# Fitting a two-helix minibinder to a Cellvibrio DUF4154 protein

The surface covered on this DUF4154 domain-containing protein from Cellvibrio is mostly helical. A long helix near the N-terminus runs through it, flanked by other helices and some strand residues, with nonpolar patches among polar and positively charged side chains. A 66-residue minibinder lays two helices across it.

Target sequence: MLSTPFFVASAQASEASLRVAFVYNFLKFIEWPQRENQPISLCALGAEGITRQALAQLEKKSQPQRFIQVVYIDKADDLGQHLTSCQMIYRPMSGERFPLPAQLPPGALLVADEPDPSDKRVAIALVRTVDNRIEFIINEWAIGHAGVKVSSQLLKLARKPTKERS

Starting binder: GEEDEEEEEEKEEYVSFVSAAFKEAVAEAEENAEDPEELAEELERIEEFFEQALEFFRRLLRLENQ

This is the structural model for those sequences.
């Protein structure tokens, strides 16, 4: 019997796992044309707890053709020395206060949990909806700047920002 | 055929990853829950998120096969 407006509405440990599952699929359905047959570095900003554990599983289970190295960046001062080697940068909820770089180098794709909607640096935003589902929004300008190829399947499932002018 | 076997391998690997990732969430819920009712609520939420992770992958595969 489900009695409950008392379901915990807060971010739960399993939400972190779900968000990393989205990141897994982004890595599978996005390609870096300049990195054919090379490892992809996923740089996680301020990852803690379940997010960190899920990212470890992602790295462990990755395919040779999609060999993923996870680089944990826990201090803002360390970001600059890694920035040009990151293909995907992921800032989870635990890193929401981790400052983002003012400019991203070509080849770097920024994915963030719950970013400011106006932050044009974020290529893929992972957002929780009012019904506690996770959806994602793609900024096509940022995709183009990163120089990556996003599959049509991923584009079709993305939630689009409301646009009524065109 | 070979394409069918490769797709099944990808599904198995994804399910293996998702299962491992959510197992840690289950372990944390079991460690931190204060009573059986709280644990049951957390496990129900974990199952809902687990199903979302599986559904997202299934939707991507269906579109790929079109």
């Amino acid at each position: 019997m489900l009695s409950t407006p008392f379901f915990v509405a807060s971010a739960q440990a399993s939400e972190a796992s779900l968000r990393v599952a989205f990141v897994y699929n982004f890595l599978k359905f996005i390609e870096w044309p300049q990195r054919e047959n090379q490892p992809i570095s996923l740089c996680a900003l301020g990852a803690e707890g379940i997010t960190r554990q899920a990212l470890a599983q992602l790295e462990k289970k990755s395919q040779p053709q999609r060999f993923i190295q996870v680089v944990y960046i826990d201090k803002a001062d360390d970001l600059g020395q890694h920035l040009t080697s990151c293909q995907m940068i992921y800032r989870p909820m635990s890193g929401e206060r981790f400052p983002l770089p003012a400019q991203l180098p070509p080849g770097a794709l920024l994915v963030a949990d719950e970013p400011d909607p106006s932050d044009k640096r974020v290529a893929i935003a992972l957002v929780r909806t009012v019904d506690n589902r996770i959806e994602f929004i793609i900024n096509e300008w940022a995709i183009g700047h990163a120089g990556v190829k996003v599959s049509s399947q991923l584009l079709k499932l993305a939630r689009k920002p409301t646009k009524e002018r065109s | 055929g070979e394409e069918d076997e490769e797709e099944e391998e990808e599904k198995e690997e994804y399910v293996s990853f998702v299962s491992a990732a959510f197992k840690e969430a289950v372990a944390e819920a079991e460690e931190n829950a204060e009573d059986p009712e709280e644990l049951a609520e957390e496990l129900e939420r974990i199952e809902e998120f687990f199903e979302q992770a599986l559904e997202f992958f299934r939707r991507l595969l269906r579109l790929e096969n079109q």

All structures and outcomes here are computational predictions, and no effect on binding has been measured experimentally. Each round applies several swaps to the baseline, the best design so far. Swaps always name binder residues, and target residues are marked as such.

## Round 1: E24L + R45N + F49D

On helix 1, E24 rests against target Q53. On helix 2, R45 grazes target F7 and N132, while F49 covers target S14, E15 and L18.

The variant ranks higher and becomes the baseline. L24 reaches target I50 and A54 as well as Q53, N45 meets target Q12, and D49 hydrogen-bonds to target S14. Leucine plausibly suits its nonpolar neighbors and aspartate the serine hydroxyl, though neither is tested alone.

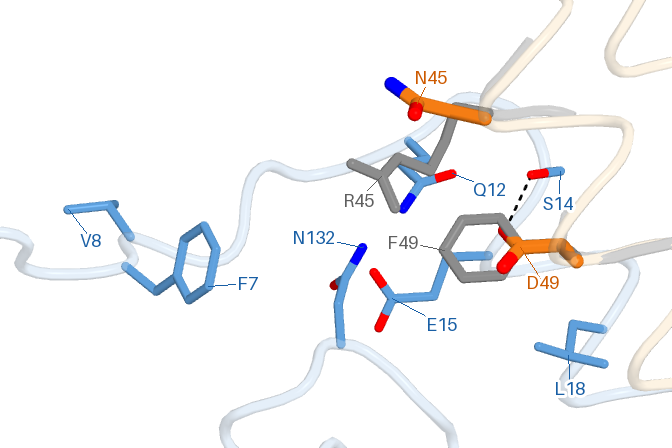
F49D and R45N near target S14, L18 and Q12, with old side chains gray, new ones orange and target residues blue. In every panel, a dashed line is a polar contact in that particular model; a bond that most other predictions lack is treated as absent in the text.

## Round 2: Y14H + I46L + E55Q

Y14 lies against target Y24 and hydrogen-bonds to target N25. I46 touches target S14, and E55 forms a salt bridge with target R133.

This design ranks far lower, and the model cannot place it reliably. A smaller ring and a lost charge pair are possible causes, but there are no trustworthy contacts to check.

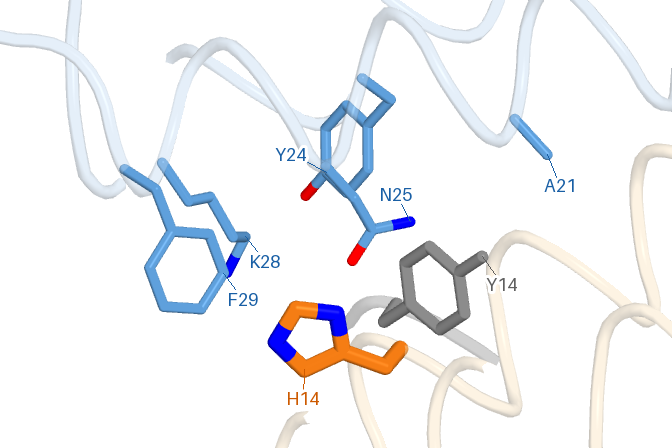
Y14H beside target Y24, N25 and K28.

## Round 3: S16W + A21E + L60E

S16 hydrogen-bonds to target K61, and binder A21 makes a backbone hydrogen bond with target S17. L60 sits among target N25, F29, Q153, L154 and L157.

By the model, binding is much less likely, and no dependable arrangement emerges. Putting a charge into the largely nonpolar surroundings of L60 is a reasonable suspect.

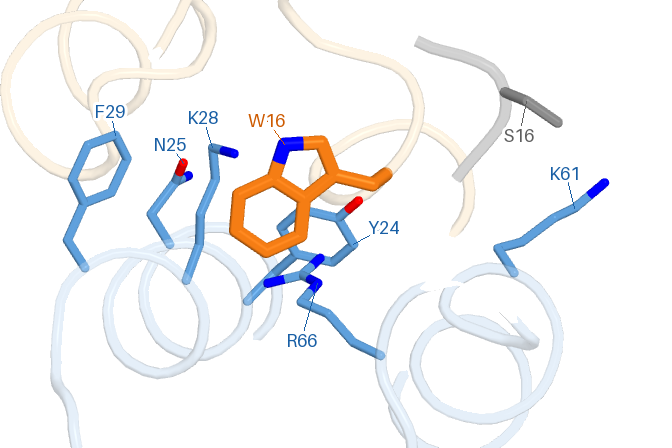
S16W, laid onto the earlier design's pose, with target Y24, K28 and K61.

## Round 4: F17D + F22H + R59L

F17 nestles among target V20, A21, Y24, Q57, L58 and K61. Binder F22 covers target S14, S17 and L18, and R59 leans on target L157.

The result is a poorer predicted binder. It shifts position, with D17 bonding to target N25 and K61, H22 finding no stable partner and L59 staying on target L157. The new polar bonds apparently fail to replace the packing of the phenylalanines.

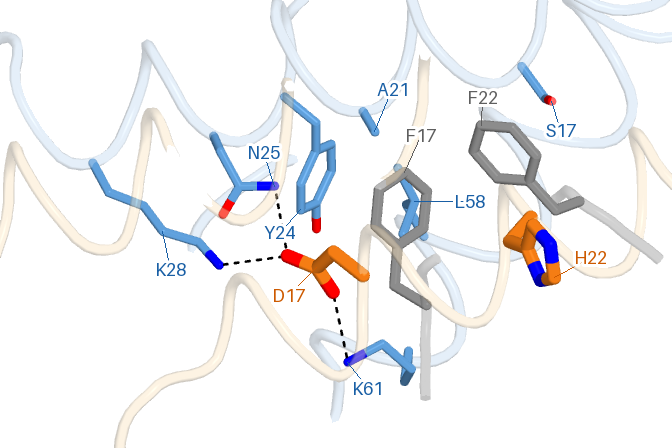
F17D and F22H with target S17, N25, L58 and K61.

## Round 5: E10M + A21I + F57I

E10 pairs its charge with target K28, which F57 also touches. Binder A21 offers its backbone bond to target S17.

The combination is far inferior by the score. I21 adds packing against target S17, A21, A54 and Q57, but the binder shifts, M10 loses its hold and I57 only brushes target N25. Giving up both partners of target K28 may outweigh the added packing.

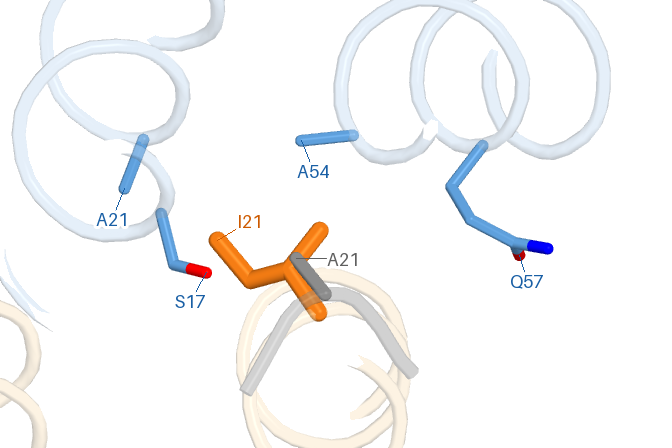
A21I among target S17, A21, A54 and Q57.

## Round 6: A21I + D49I + A53W

Binder A21 bonds to target S17, D49 bonds to target S14, and A53 lightly touches target L18 and A21.

This variant ranks far lower and has no reliable placement. Tryptophan may crowd the space that alanine occupied, and isoleucine cannot make the side-chain hydrogen bond of D49.

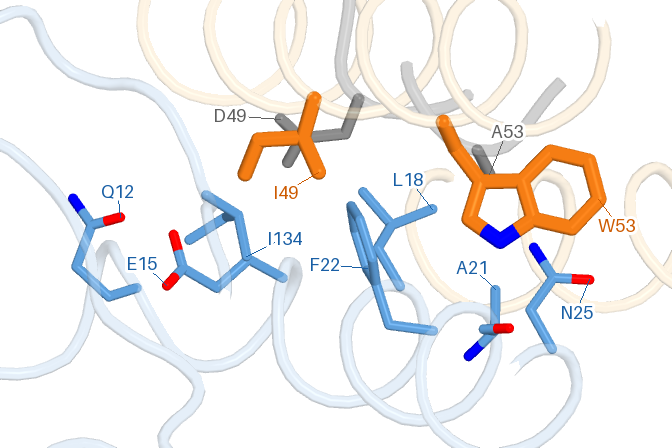
D49I and A53W near target L18, A21 and F22.

## Round 7: A21I + R62E + E64R

Binder A21 again starts with its backbone bond to target S17. R62 has no lasting target contact, and E64 touches target Q153.

The design is a better predicted binder, and all three swaps enter the baseline. I21 keeps the bond and fills space between target S17, A21, A54 and Q57. E62 stays free, R64 still meets target Q153, and E42 gains a hydrogen bond to target S10. The isoleucine packing is the likeliest explanation, which would put the losses in rounds 5 and 6 down to its companion swaps.

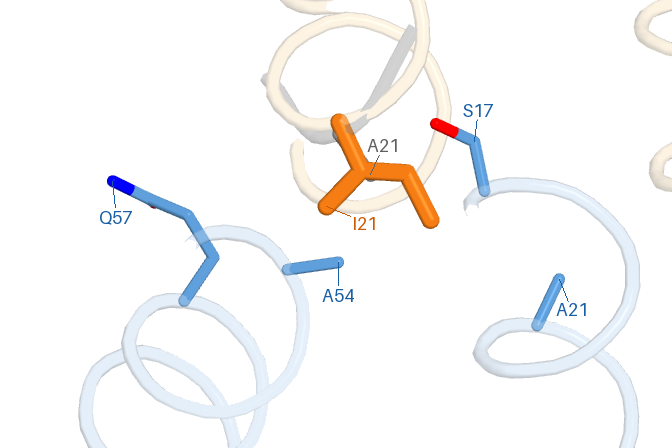
A21I with target S17, A21, A54 and Q57.

## Round 8: S16P + F22K + L60V

S16 bonds to target K61, binder F22 covers target S14, S17 and L18, and L60 occupies the patch around target F29 and L154.

The model finds this binder much less likely to bind. P16 barely reaches target K61, K22 has no consistent contact, and V60 retains only target F29 and L157. Valine seems too short, and proline can also distort a helix.

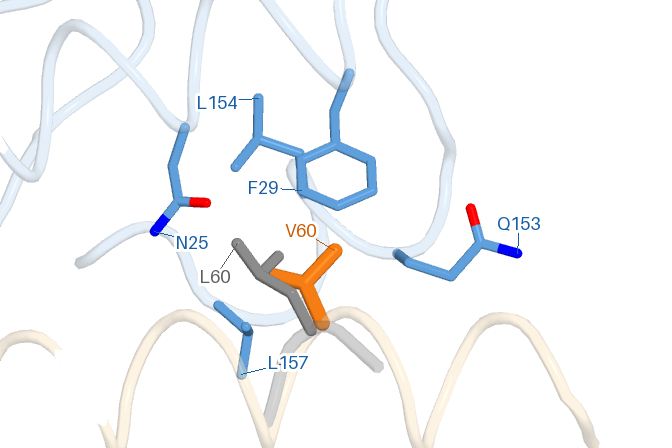
L60V facing target N25, F29, Q153, L154 and L157.

## Round 9: E28I + A29K + F57L

E28 touches target A13, A29 skims target S10, and F57 lies against target K28.

A much poorer predicted binder results. In a shifted pose, I28 meets target I50 and K29 meets target S10, while L57 loses contact. As in round 5, an aliphatic side chain seems a weak substitute for the ring beside target K28.

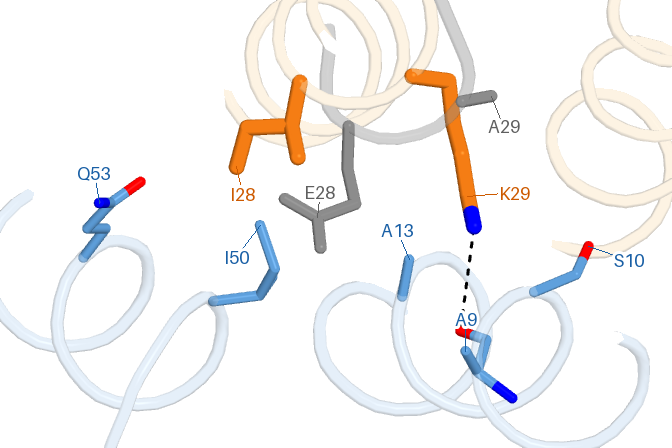
A29K and E28I near target S10, A13 and I50.

## Round 10: F22L + E55R + R64Q

Binder F22 packs against target S14, S17 and L18, E55 pairs with target R133, and R64 touches target Q153.

By the score, the variant is far inferior. Q64 keeps its contact, but L22 does not, suggesting that being nonpolar is not enough here. R55 also puts a positive charge near target R133, probably turning attraction into repulsion.

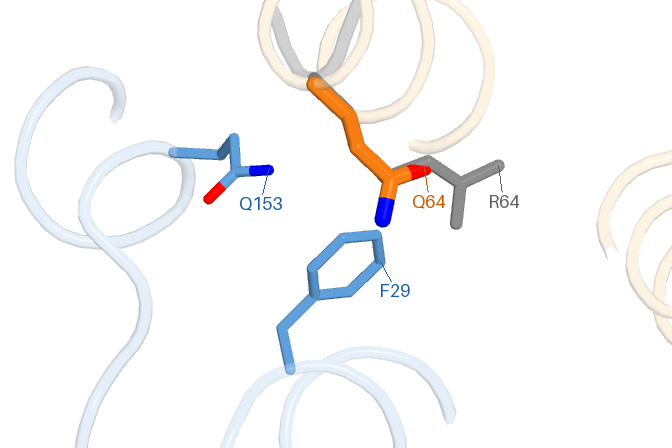
R64Q beside target Q153 and F29.

## Round 11: F17H + E42Q + L61V

F17 now contacts target Y24, Q57, L58 and K61. E42 bonds to target S10, and L61 grazes target F29.

The design ranks far lower. H17 keeps target Y24 and bonds to the backbone of target K61, but lets go of target Q57 and L58. Neither Q42 nor V61 holds a contact. Together with round 4, this suggests that position 17 needs nonpolar bulk.

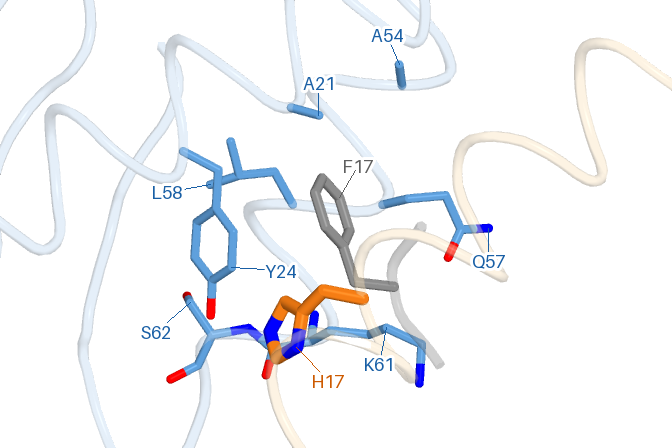
F17H among target Y24, Q57, L58 and K61.

## Round 12: I21A + F22R + E42L

I21 fills the space by target A54 and Q57, binder F22 covers target S14, S17 and L18, and E42 bonds to target S10.

Binding becomes much less likely, by the model. The restored alanine keeps only the backbone bond, and R22 and L42 have no stable partners. Stripping packing from adjacent positions probably loosens the grip of helix 1.

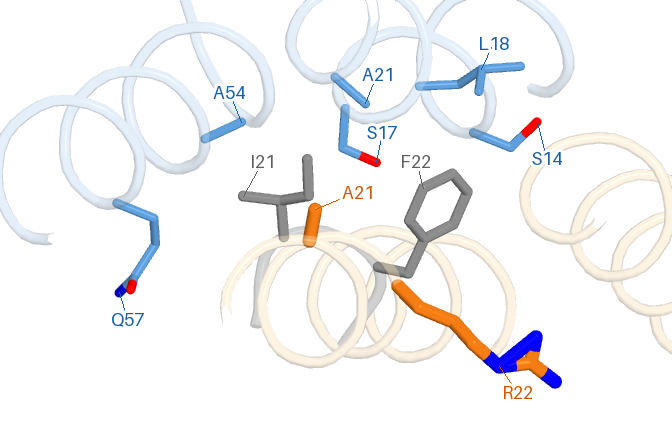
I21A and F22R with target S17, L18, A54 and Q57.

## Round 13: E28D + E42R + N45R

E28 touches target A13, E42 bonds to target S10, and N45 skims target A11 and S14.

The variant ranks about level, so the baseline stays. D28 and R42 keep the same neighbors, and R45 brushes target S14 and N132. The hydrogen bond at position 42 appears dispensable, since even a charge reversal is tolerated.

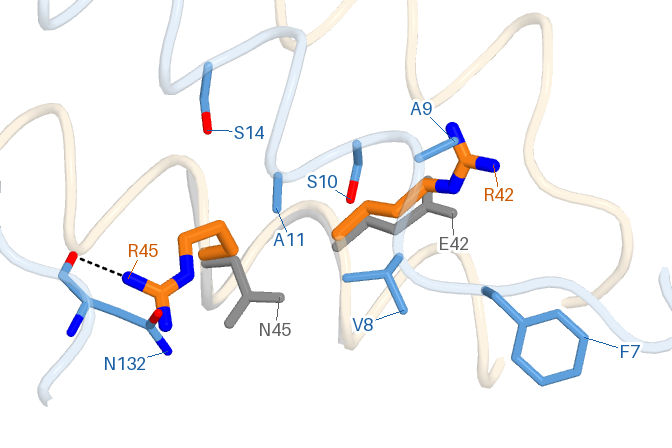
N45R and E42R near target S10, S14 and N132.

## Round 14: A20N + A29K + E42D

A20 rests on target Q57. A29 lightly touches target S10, the hydrogen-bond partner of E42.

The score shows little change, and the baseline holds. K29 bonds to the backbone of target S10 and touches target A11, while N20 and D42 make only glancing contacts. These edge positions look permissive, making A29K an unlikely cause of the drop in round 9.

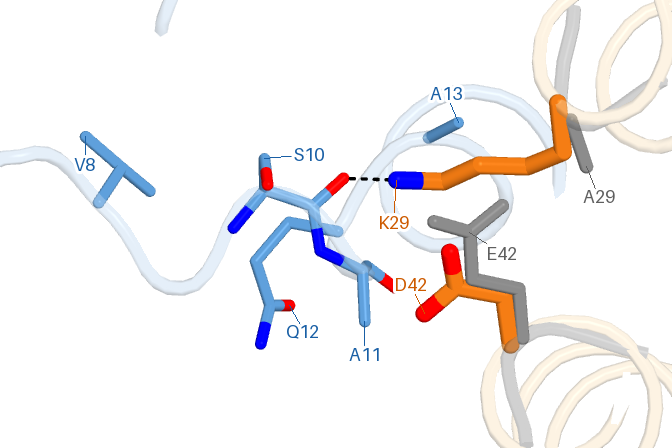
A29K and E42D beside target S10 and A11.

## Round 15: E38V + E42Q + R59Y

E38 has no regular target contact, E42 bonds to target S10, and R59 leans on target L157.

This is a roughly equal predicted binder and is not carried forward. V38 remains free, Q42 grazes target Q12, and Y59 takes over the contact with target L157. Tolerance of E42Q points further toward F17H in round 11, although L61V remains possible.

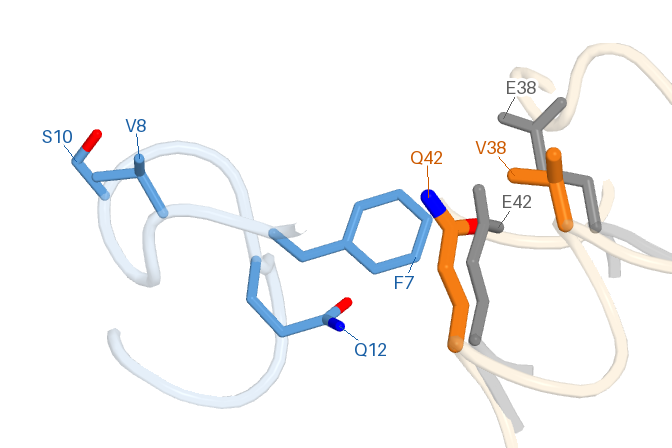
E42Q and E38V with target S10 and Q12.

## Round 16: F22H + E38V + F57V

Binder F22 lies over target S14, S17 and L18, E38 is free, and F57 touches target K28.

The variant is far inferior by the score. H22 and V38 have no steady partners, and V57 only brushes target N25. Because E38V was tolerated in round 15, losing one or both phenylalanines is the probable cause.

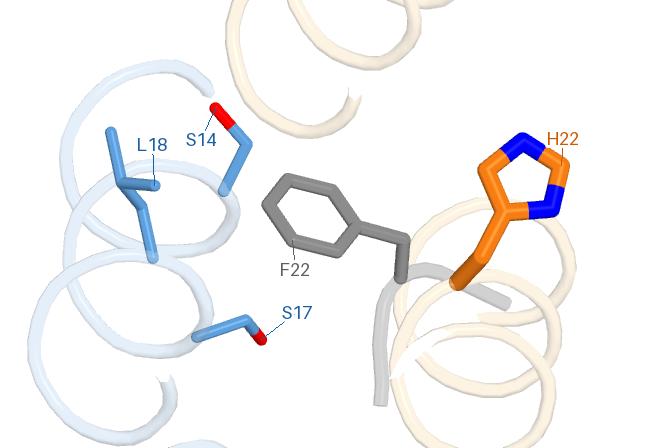
F22H opposite target S14, S17 and L18.

## Round 17: V18K + L24I + E55K

V18 grazes target A21, L24 contacts target I50, Q53 and A54, and E55 pairs with target R133.

The model rates binding much less likely. I24 loses target A54, and neither lysine finds a lasting partner. The lost salt bridge fits rounds 2 and 10, though placing a charge at position 18 could also hurt.

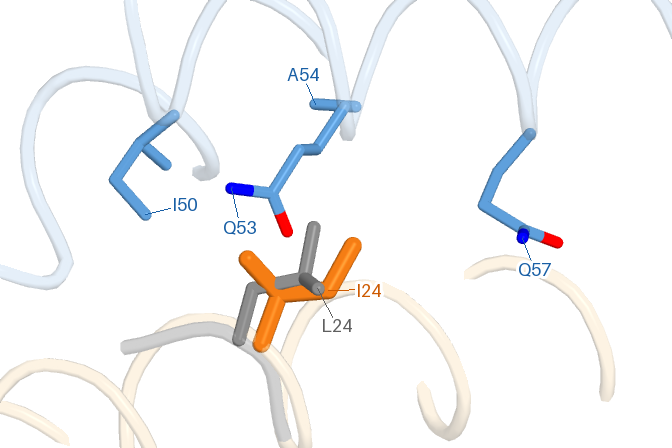
L24I beside target I50, Q53 and A54.

## Round 18: S16H + A20G + L24I

S16 bonds to target K61, A20 rests on target Q57, and L24 spans target I50, Q53 and A54.

The design ranks about the same and leaves the baseline in place. H16 loses contact, G20 barely meets target Q57, and I24 keeps target I50 and Q53. These contact losses seem minor, which shifts suspicion in round 17 to the lysines.

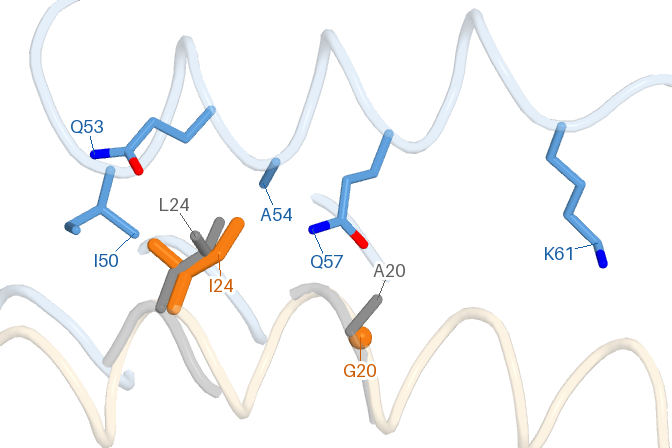
L24I and A20G with target I50, Q53 and Q57.

## What this target wants from a binder

The best design comes from round 7 and carries A21I + E24L + R45N + F49D + R62E + E64R. It ranks far higher than the start, and its interface is predicted with confidence.

Final binder: GEEDEEEEEEKEEYVSFVSAIFKLAVAEAEENAEDPEELAEELENIEEDFEQALEFFRRLLELRNQ

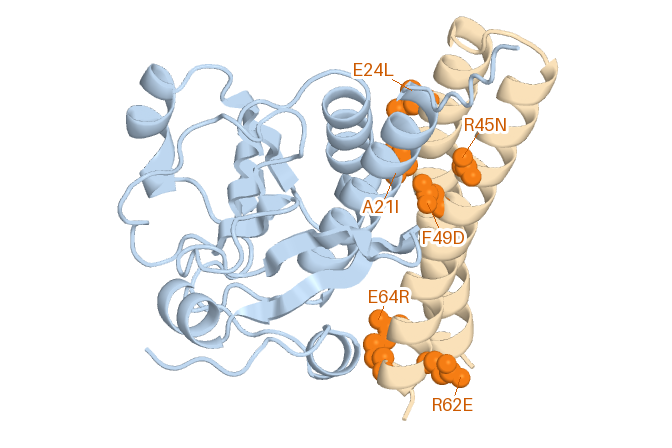
The final complex, with the target pale blue, the binder pale orange and side chains changed from the start as orange spheres.

Since no swap was tested alone, these preferences are inferences. On helix 1, the predictions favor phenylalanine at 17, against target Y24 and L58, and at 22, over target S14, S17 and L18. They favor isoleucine at 21 beside target A54, and leucine or isoleucine at 24 beside target I50. On helix 2, they favor phenylalanine at 57 against target K28 and leucine at 60 between target F29, L154 and L157. F56 also packs extensively, but was never varied.

Around this core, the models favor acids facing the target's positive charges: E10 with target K28, E55 with target R133, and D49, which bonds to target S14 and pairs with target R128 in the final model. They also favor keeping Y14, which bonds to target N25.

Positions 16, 20, 28, 29, 38, 42, 45 and 59 tolerate at least some changes. The predictions argue against replacing the phenylalanines at 17, 22 and 57, shortening or charging L60, adding great bulk at 53, or setting a positive charge opposite target R133.